The surface that the binder covered was mostly helical. Along one target helix, isoleucines and a methionine formed a nonpolar strip bordered by glutamates, and a second helix and nearby loops, including the start of the chain, completed the site. The target was an SCP2 domain-containing protein from Candidatus Helarchaeota archaeon, and the binder was a two-helix minibinder of 63 residues.

Target sequence: MKTEIEIIGEMLFATYYSKEKEERDKLTEDWNRTFLITIKEQGTLIVSIIDGEISIKVIEEGEEKPEVDFEMEADVETLTKFTVYSSYGIKDWFKRFGNILRRKVKFKPFRKIRDVIRMARIMGV

Starting binder sequence: MSKAERKRRLREKHGASTAAAVELIRALRSGKGVEEADRRFQEAKRSLQELLDLIEAMRAAEQ

Predicted complex (target, then binder):
């Protein structure tokens, strides 16, 4: 039986590949990143976007945490809200999701906020 | 089909897929209806893929 974190990983994978290839290539142009998504009380996903292709794995309990470009933590509800399709510019995106990002998402280091925003746009439809 | 209509339909199908994933998580937490919720999740993903396939077929036919 699939676990909650596996289902969330499938949701994110389907979200990314629900975009047409041309859109995926544009969003990920010169953007190669590996990052962690920790889902409260559920576990941690390691996500890589390399040359426009996404890889998502569950980090097993006890497994050493790899060095990544950034990390974030959120609950399931917050992650589903980031899958909203977005043609928004950065200003409009912050207008709609800024309070959620500030209150419901932890990320580090803070200097990587633009990477977190890019990731949220990539994972939106 | 116009670009705007294509984006609207993709948003609808993807939204249904996401909603079904949330419902499957809820079913797992309650222990009730897991098989039906999983079926609905797979169906929603299939419906999204069918739309993507239709869009690609229309693009190819224009060539």
């Amino acid at each position: 039986m699939k676990t909650e974190i596996e289902i969330i990983g499938e949701m994110l994978f389907a979200t990314y590949y629900s975009k047409e290839k041309e859109e995926r290539d544009k969003l990920t142009e010169d953007w190669n990143r590996t990052f962690l998504i920790t889902i409260k009380e559920q576990g941690t996903l390691i996500v890589s976007i390399i040359d426009g292709e996404i890889s998502i794995k569950v980090i097993e309990e006890g497994e050493e945490k790899p060095e990544v470009d950034f990390e974030m933590e959120a609950d399931v509800e917050t992650l589903t809200k980031f899958t909203v399709y977005s043609s928004y510019g950065i200003k409009d995106w912050f207008k709609r999701f800024g309070n959620i990002l500030r209150r419901k998402v932890k990320f580090k280091p803070f200097r990587k906020i633009r990477d977190v925003i890019r990731m949220a746009r990539i994972m939106g439809v | 089909m116009s670009k705007a209509e294509r984006k609207r339909r993709l948003r609808e199908k993807h939204g249904a897929s996401t909603a079904a994933a949330v419902e499957l998580i809820r079913a797992l937490r309650s222990g009730k209806g897991v098989e039906e919720a999983d079926r609905r999740f797979q169906e929603a993903k299939r419906s999204l893929q069918e739309l993507l396939d239709l869009i690609e077929a229309m693009r190819a036919a224009e060539q």

Every structure and outcome described here was computed, and none was measured in the laboratory.

In the starting model, the binder's first helix laid Thr18 and Ala21 against target Met11, and Leu24, Ile25 and Leu28 against target Ile7. Binder His14 hydrogen-bonded to target Thr15, while basic side chains from both binder helices paired with target glutamates. Each design was made by editing the current lead, which at first was this starting binder.

The first design put tyrosine in place of Leu28 and ranked far lower than the start. The leucine had rested against target Met1 and Ile7, whereas the edited binder could not be placed on the target with confidence. A long aromatic side chain with a polar tip may have fitted poorly at this end of the strip.

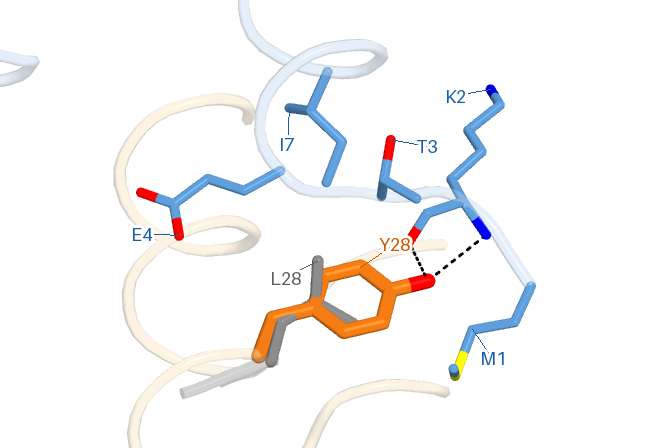
Tyrosine (orange) in place of binder Leu28 (gray), with target Met1, Lys2, Thr3, Glu4 and Ile7 in blue. The close-ups each come from a single predicted structure, whose polar contacts are dashed; the text follows the consensus of the predictions, so the two can differ.

Valine in place of Phe41 was predicted to be deleterious. From the second binder helix, the phenylalanine ring had reached target Ile7 and Glu10, and without it the model found no dependable binding arrangement. Valine is also nonpolar, but it was probably too short to span that gap.

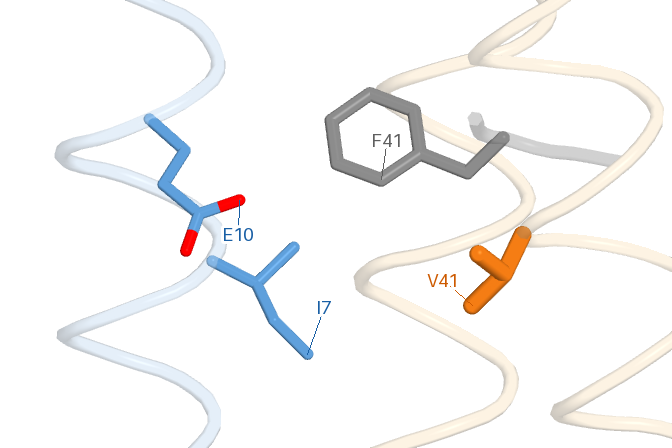
Valine in place of Phe41, laid onto the earlier design's pose, with target Ile7 and Glu10.

With glutamate in place of Arg29, the design came out far behind in the prediction. The arginine had lain against target Glu4 and formed a salt bridge with it; afterwards the binder's position was uncertain. Reversing the charge plausibly turned an attraction into a repulsion.

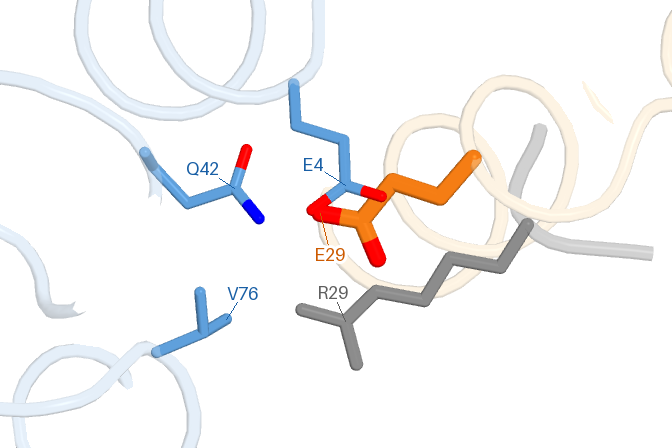
Glutamate in place of Arg29, superimposed on the earlier design's pose, with target Glu4, Gln42 and Val76.

Tyrosine in place of Leu10 was expected to hurt badly. The leucine had only grazed target Ser18 and Glu20, yet the edit left no reliable model of the complex. Such light contacts did not explain so large a loss.

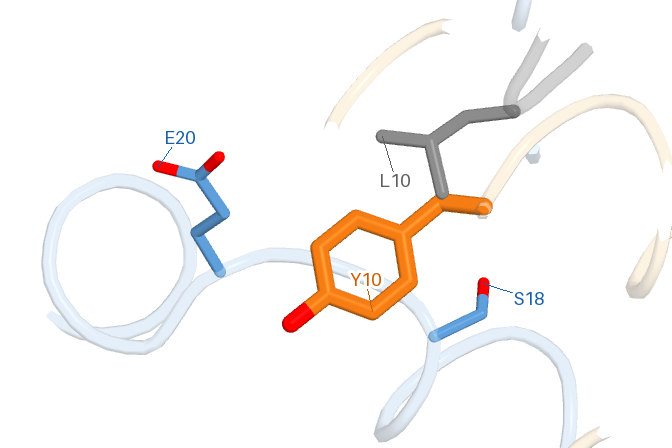
Tyrosine in place of Leu10, beside target Ser18 and Glu20.

Lysine in place of Arg11, together with isoleucine in place of Ala21, was predicted to be neutral. Neither residue at binder position 11 held a steady target contact. The isoleucine kept alanine's contact with target Met11 and added Ile7, but the binder shifted: its His14 and Ser17 met target Met11, while its Leu24 and Ile25 left target Ile7. Gains and losses may have cancelled, and neither edit was kept.

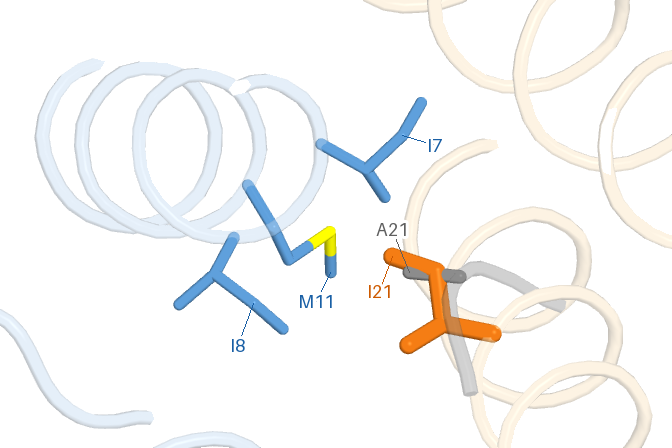
Isoleucine in place of Ala21, with target Ile7, Ile8 and Met11.

The design with phenylalanine in place of Ile25 ranked far lower. The isoleucine had nestled among target Glu4, Ile7 and Ile8, and with phenylalanine no convincing complex emerged. A rigid ring was probably the wrong shape or size for this closely surrounded spot.

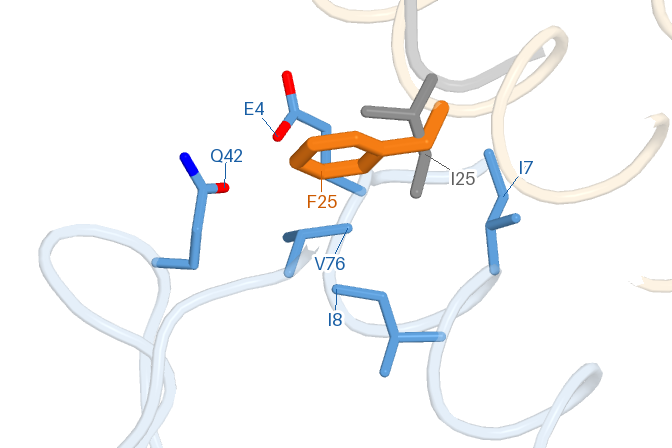
Phenylalanine in place of Ile25, laid onto the earlier design's pose, with target Glu4, Ile7, Ile8 and Val76.

Tyrosine in place of Phe41 came out far ahead in the prediction. The ring still lay against target Ile7, and the side chain now hydrogen-bonded to target Glu10. Elsewhere, binder Arg29 gained a salt bridge to target Glu77 and stopped packing against target Glu4, and binder Arg59 lost its salt bridge to target Glu20. The likely advantage was that one added hydroxyl gave an acidic group a partner while preserving the ring's nonpolar contact. This design became the current lead, and Tyr41 was carried forward.

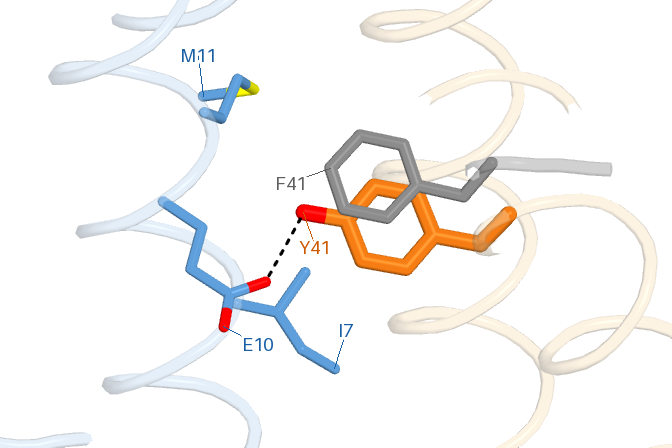
Tyrosine in place of Phe41, with target Ile7, Glu10 and Met11.

Tyrosine in place of Arg59 ranked about level with the new lead. In that lead, the arginine had leaned on target Lys21 and formed a salt bridge with target Glu22. Tyrosine kept only the Lys21 contact, which suggested that this peripheral charge pair contributed little. The edit was not adopted.

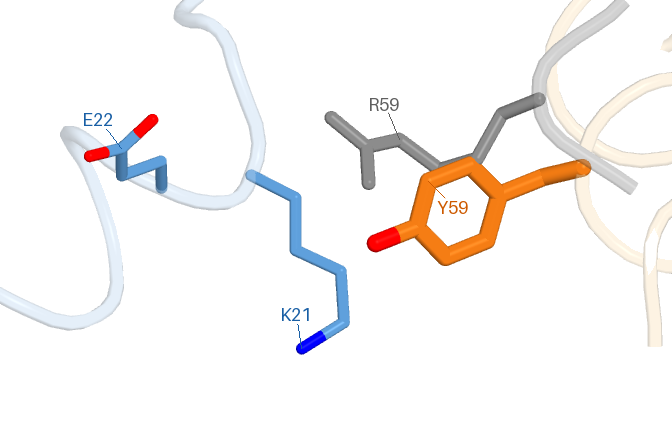
Tyrosine in place of Arg59, near target Lys21 and Glu22.

Putting tyrosine in place of His14 was predicted to be strongly deleterious. The histidine had hydrogen-bonded to target Thr15 and fitted against both Thr15 and Ser18; with tyrosine, the binder had no trustworthy placement. Histidine carries its polar atoms within a compact ring, so the longer tyrosine probably could not offer the same bond in the same space.

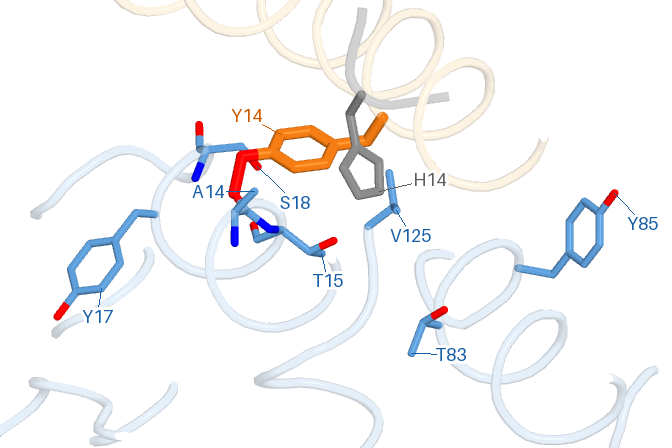
Tyrosine in place of His14, among target residues including Thr15, Ser18, Thr83 and Val125.

A design combining isoleucine in place of Leu48 with tyrosine in place of Arg59 fell far behind in the prediction. Leu48 had brushed target Ala14 and Ser18, and isoleucine brushed only Ser18. Tyr59 exchanged the arginine's contacts for a hydrogen bond to target Glu20. Since Tyr59 alone had been neutral, suspicion fell on Ile48 or on the pairing. Isoleucine branches close to the backbone and may have disturbed the helix packing, though the contacts showed no clear cause.

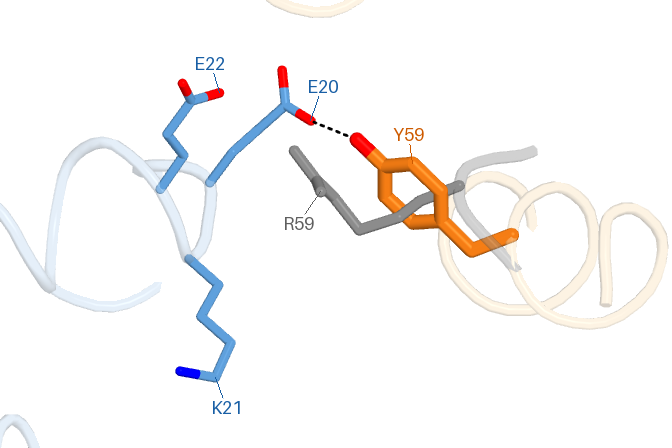
Tyrosine in place of Arg59, with target Glu20, Lys21 and Glu22.

Lysine in place of Val22 was expected to make little difference. Both side chains touched target Thr80, so the hydrocarbon stem of lysine could apparently stand in for valine. The current lead kept its valine.

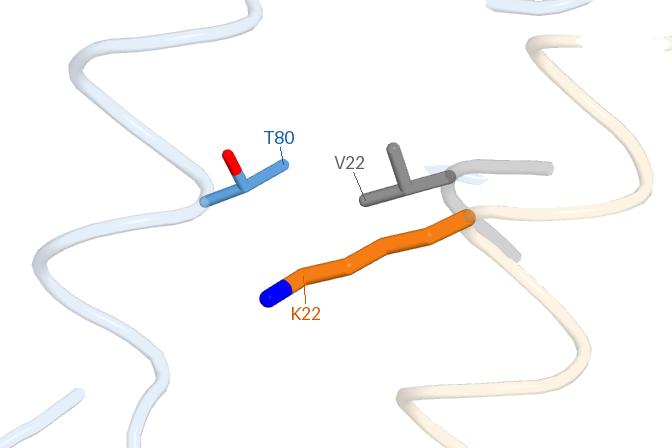
Lysine in place of Val22, next to target Thr80.

Histidine in place of Leu10 and leucine in place of Arg11 together ranked far lower. His10 settled against target Ser18, which the leucine had only skimmed, and Leu11 lost the arginine's faint contact with target Tyr85. Binder Arg6 also stopped packing against target Glu20, and binder Arg29 lost its salt bridge to target Glu77. Those losses may have mattered, but the two edits could not be judged separately.

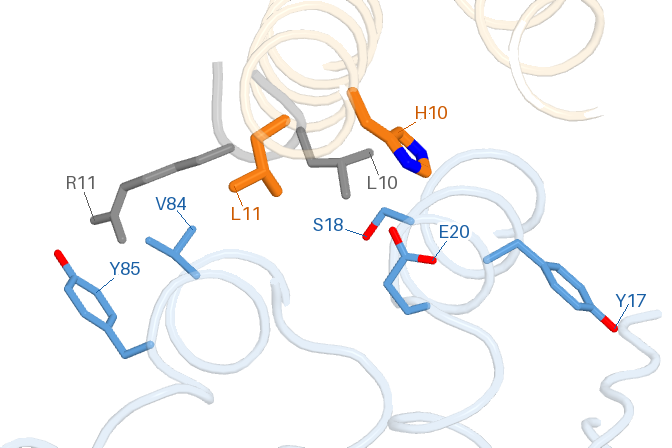
Histidine in place of Leu10 and leucine in place of Arg11, with target Ser18, Glu20 and Tyr85.

Tryptophan in place of Arg11, paired with phenylalanine in place of Leu28, was expected to hurt greatly. Both original residues had made only glancing contacts in the current lead, whereas Trp11 lay against target Ser86 and Phe28 against target Met1 and Ile7. The salt bridge from binder Arg29 to target Glu77 disappeared. Fuller contact thus did not ensure a better prediction. The result echoed the earlier ring at binder position 28, although the tryptophan could also have been responsible.

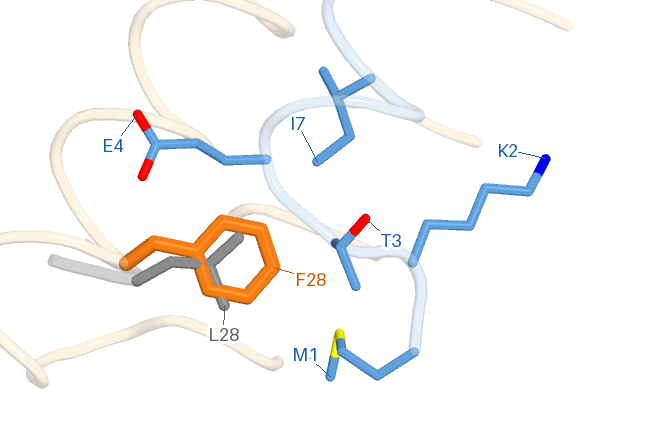
Phenylalanine in place of Leu28, with target Met1 through Glu4 and Ile7.

With tyrosine in place of Leu10 and tryptophan in place of Arg59, the design ranked far below the current lead. Leu10 had lightly touched target Ser18 and Glu20, and Arg59 had engaged target Lys21 and Glu22, but the new complex was too uncertain to interpret. Tyr10 had already been damaging in the starting binder, making it the likelier cause without clearing Trp59.

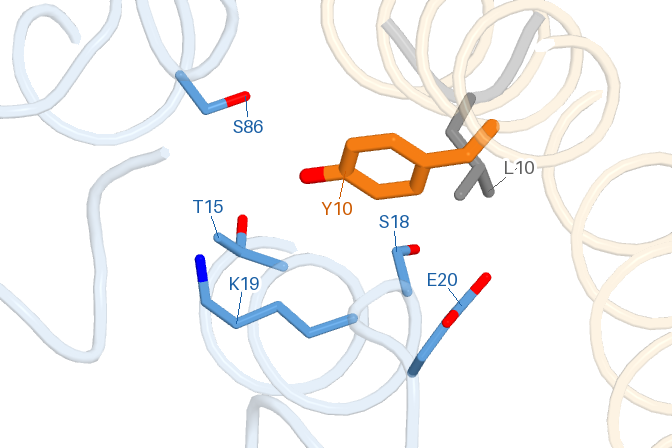
Tyrosine in place of Leu10, with target Thr15, Ser18, Lys19, Glu20 and Ser86.

Serine in place of Arg11 was predicted to be neutral. Like the arginine, it made only marginal contact with target Tyr85, so neither length nor positive charge seemed necessary here. The edit was not carried forward.

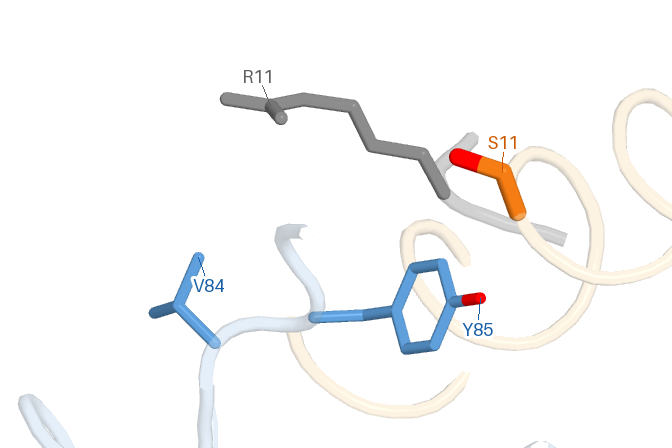
Serine in place of Arg11, near target Val84 and Tyr85.

Tyrosine in place of His14, this time with threonine in place of Leu52, came out far behind in the prediction. His14 had supplied the hydrogen bond to target Thr15, while Leu52 had just reached target Tyr17 and Ser18. The edited binder found no credible position. Tyr14 alone had done the same, so the threonine evidently offered no rescue, and its own effect remained unknown.

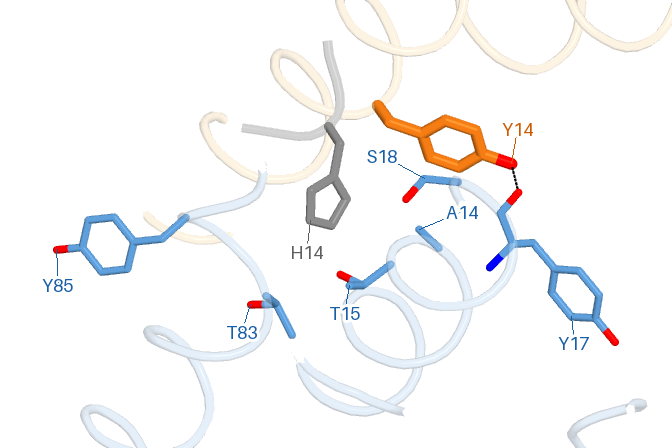
Tyrosine in place of His14, with target Ala14, Thr15, Tyr17 and Ser18.

Valine in place of Ala21 was predicted to be highly deleterious. Alanine had scarcely met target Ile7 and Met11 in the current lead; valine pressed against both, and the binder moved. Its Leu48 gained contacts with target Glu10 and Met11, but its Arg6 lost the salt bridge to target Glu20 and its Ile25 left target Glu4. The larger isoleucine had also shifted the binder, yet was neutral alongside Lys11 in the starting sequence. Added bulk here therefore seemed to displace the binder, at a cost that size alone did not explain.

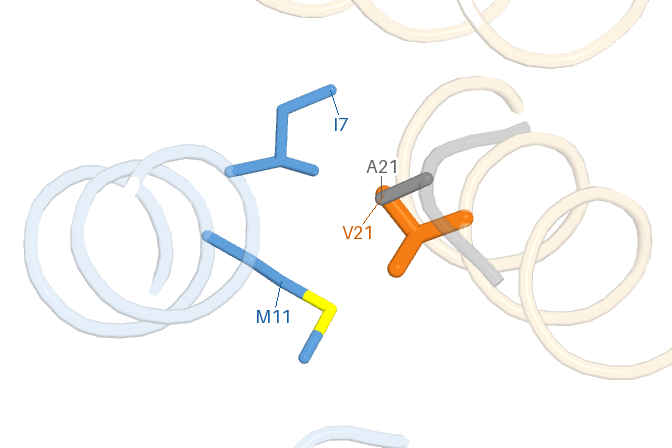
Valine in place of Ala21, with target Ile7 and Met11.

Leucine in place of Val22 left the ranking about where it was. It touched target Thr80, as valine and lysine had, again suggesting a tolerant position. The current lead stayed unchanged.

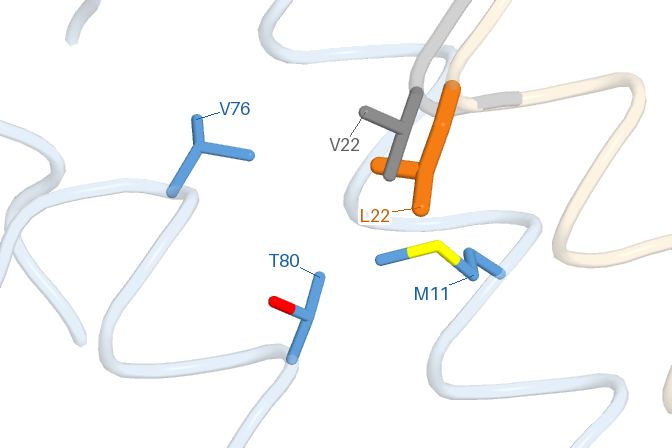
Leucine in place of Val22, with target Met11, Val76 and Thr80.

Glutamate in place of Ala4, together with tyrosine in place of Leu24, was predicted to be beneficial. Binder position 4 had no steady target contact before or after. Tyr24 retained the leucine's contact with target Ile7, lay against target Lys2 and hydrogen-bonded to that residue's backbone. Binder His14, Thr18 and Arg29 gained packing against target Ala14, Thr83 and Glu4, respectively, while binder Tyr41 left target Ile7. The contacts pointed toward Tyr24 as the source of the gain, but neither edit was tried alone. Both were kept.

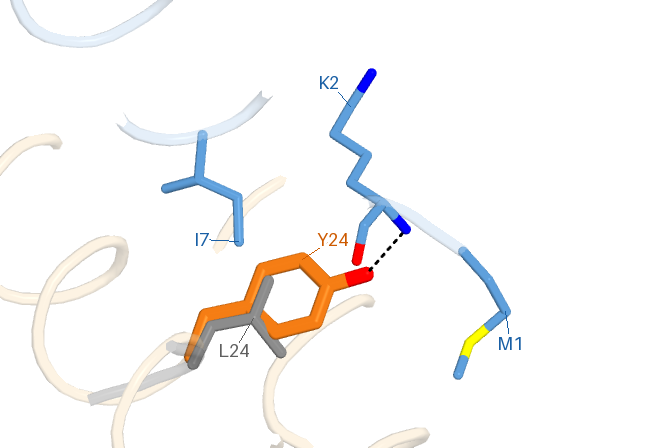
Tyrosine in place of Leu24, with target Met1, Lys2 and Ile7.

That design was the best overall, carrying glutamate in place of Ala4, tyrosine in place of Leu24 and tyrosine in place of Phe41. It ranked far higher than the start, and its interface was predicted with confidence.

Final binder sequence: MSKEERKRRLREKHGASTAAAVEYIRALRSGKGVEEADRRYQEAKRSLQELLDLIEAMRAAEQ

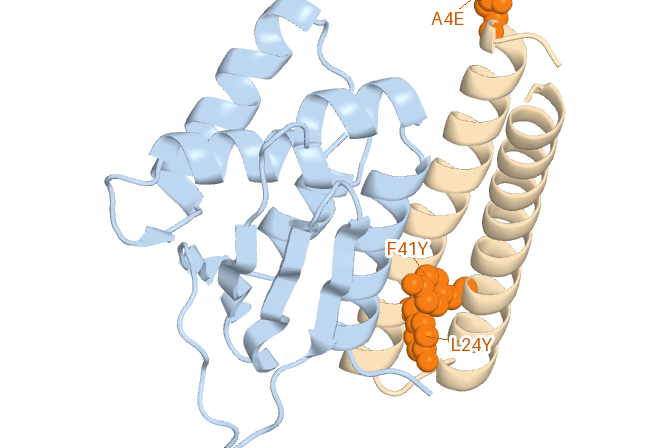
The whole final complex, with the target pale blue, the binder pale orange and the side chains that differ from the start as orange spheres.

Taken together, the predictions favored a binder that covered the target's nonpolar strip with modest side chains and placed hydrogen-bonding groups along its border. Binder Thr18 and a small Ala21 covered target Met11, and aliphatic residues were preferred at binder positions 25 and 28, near target Ile7. Tyrosine was favored where its hydroxyl had a partner: most clearly at position 41, facing target Glu10, and probably at position 24, facing the backbone of target Lys2. Binder His14 provided a compact partner for target Thr15, and Arg29 a positive charge for target Glu4. Binder Arg6 and Lys45 paired with target Glu20 and Glu10, although neither was tested by an edit.

The predictions disfavored tyrosine at binder positions 10, 14 and 28, phenylalanine at 25, valine at 21 or 41, a negative charge at 29 and, less certainly, isoleucine at 48. Positions 11, 22 and 59 accepted the single edits tried without gain or loss, and so appeared to offer the most freedom.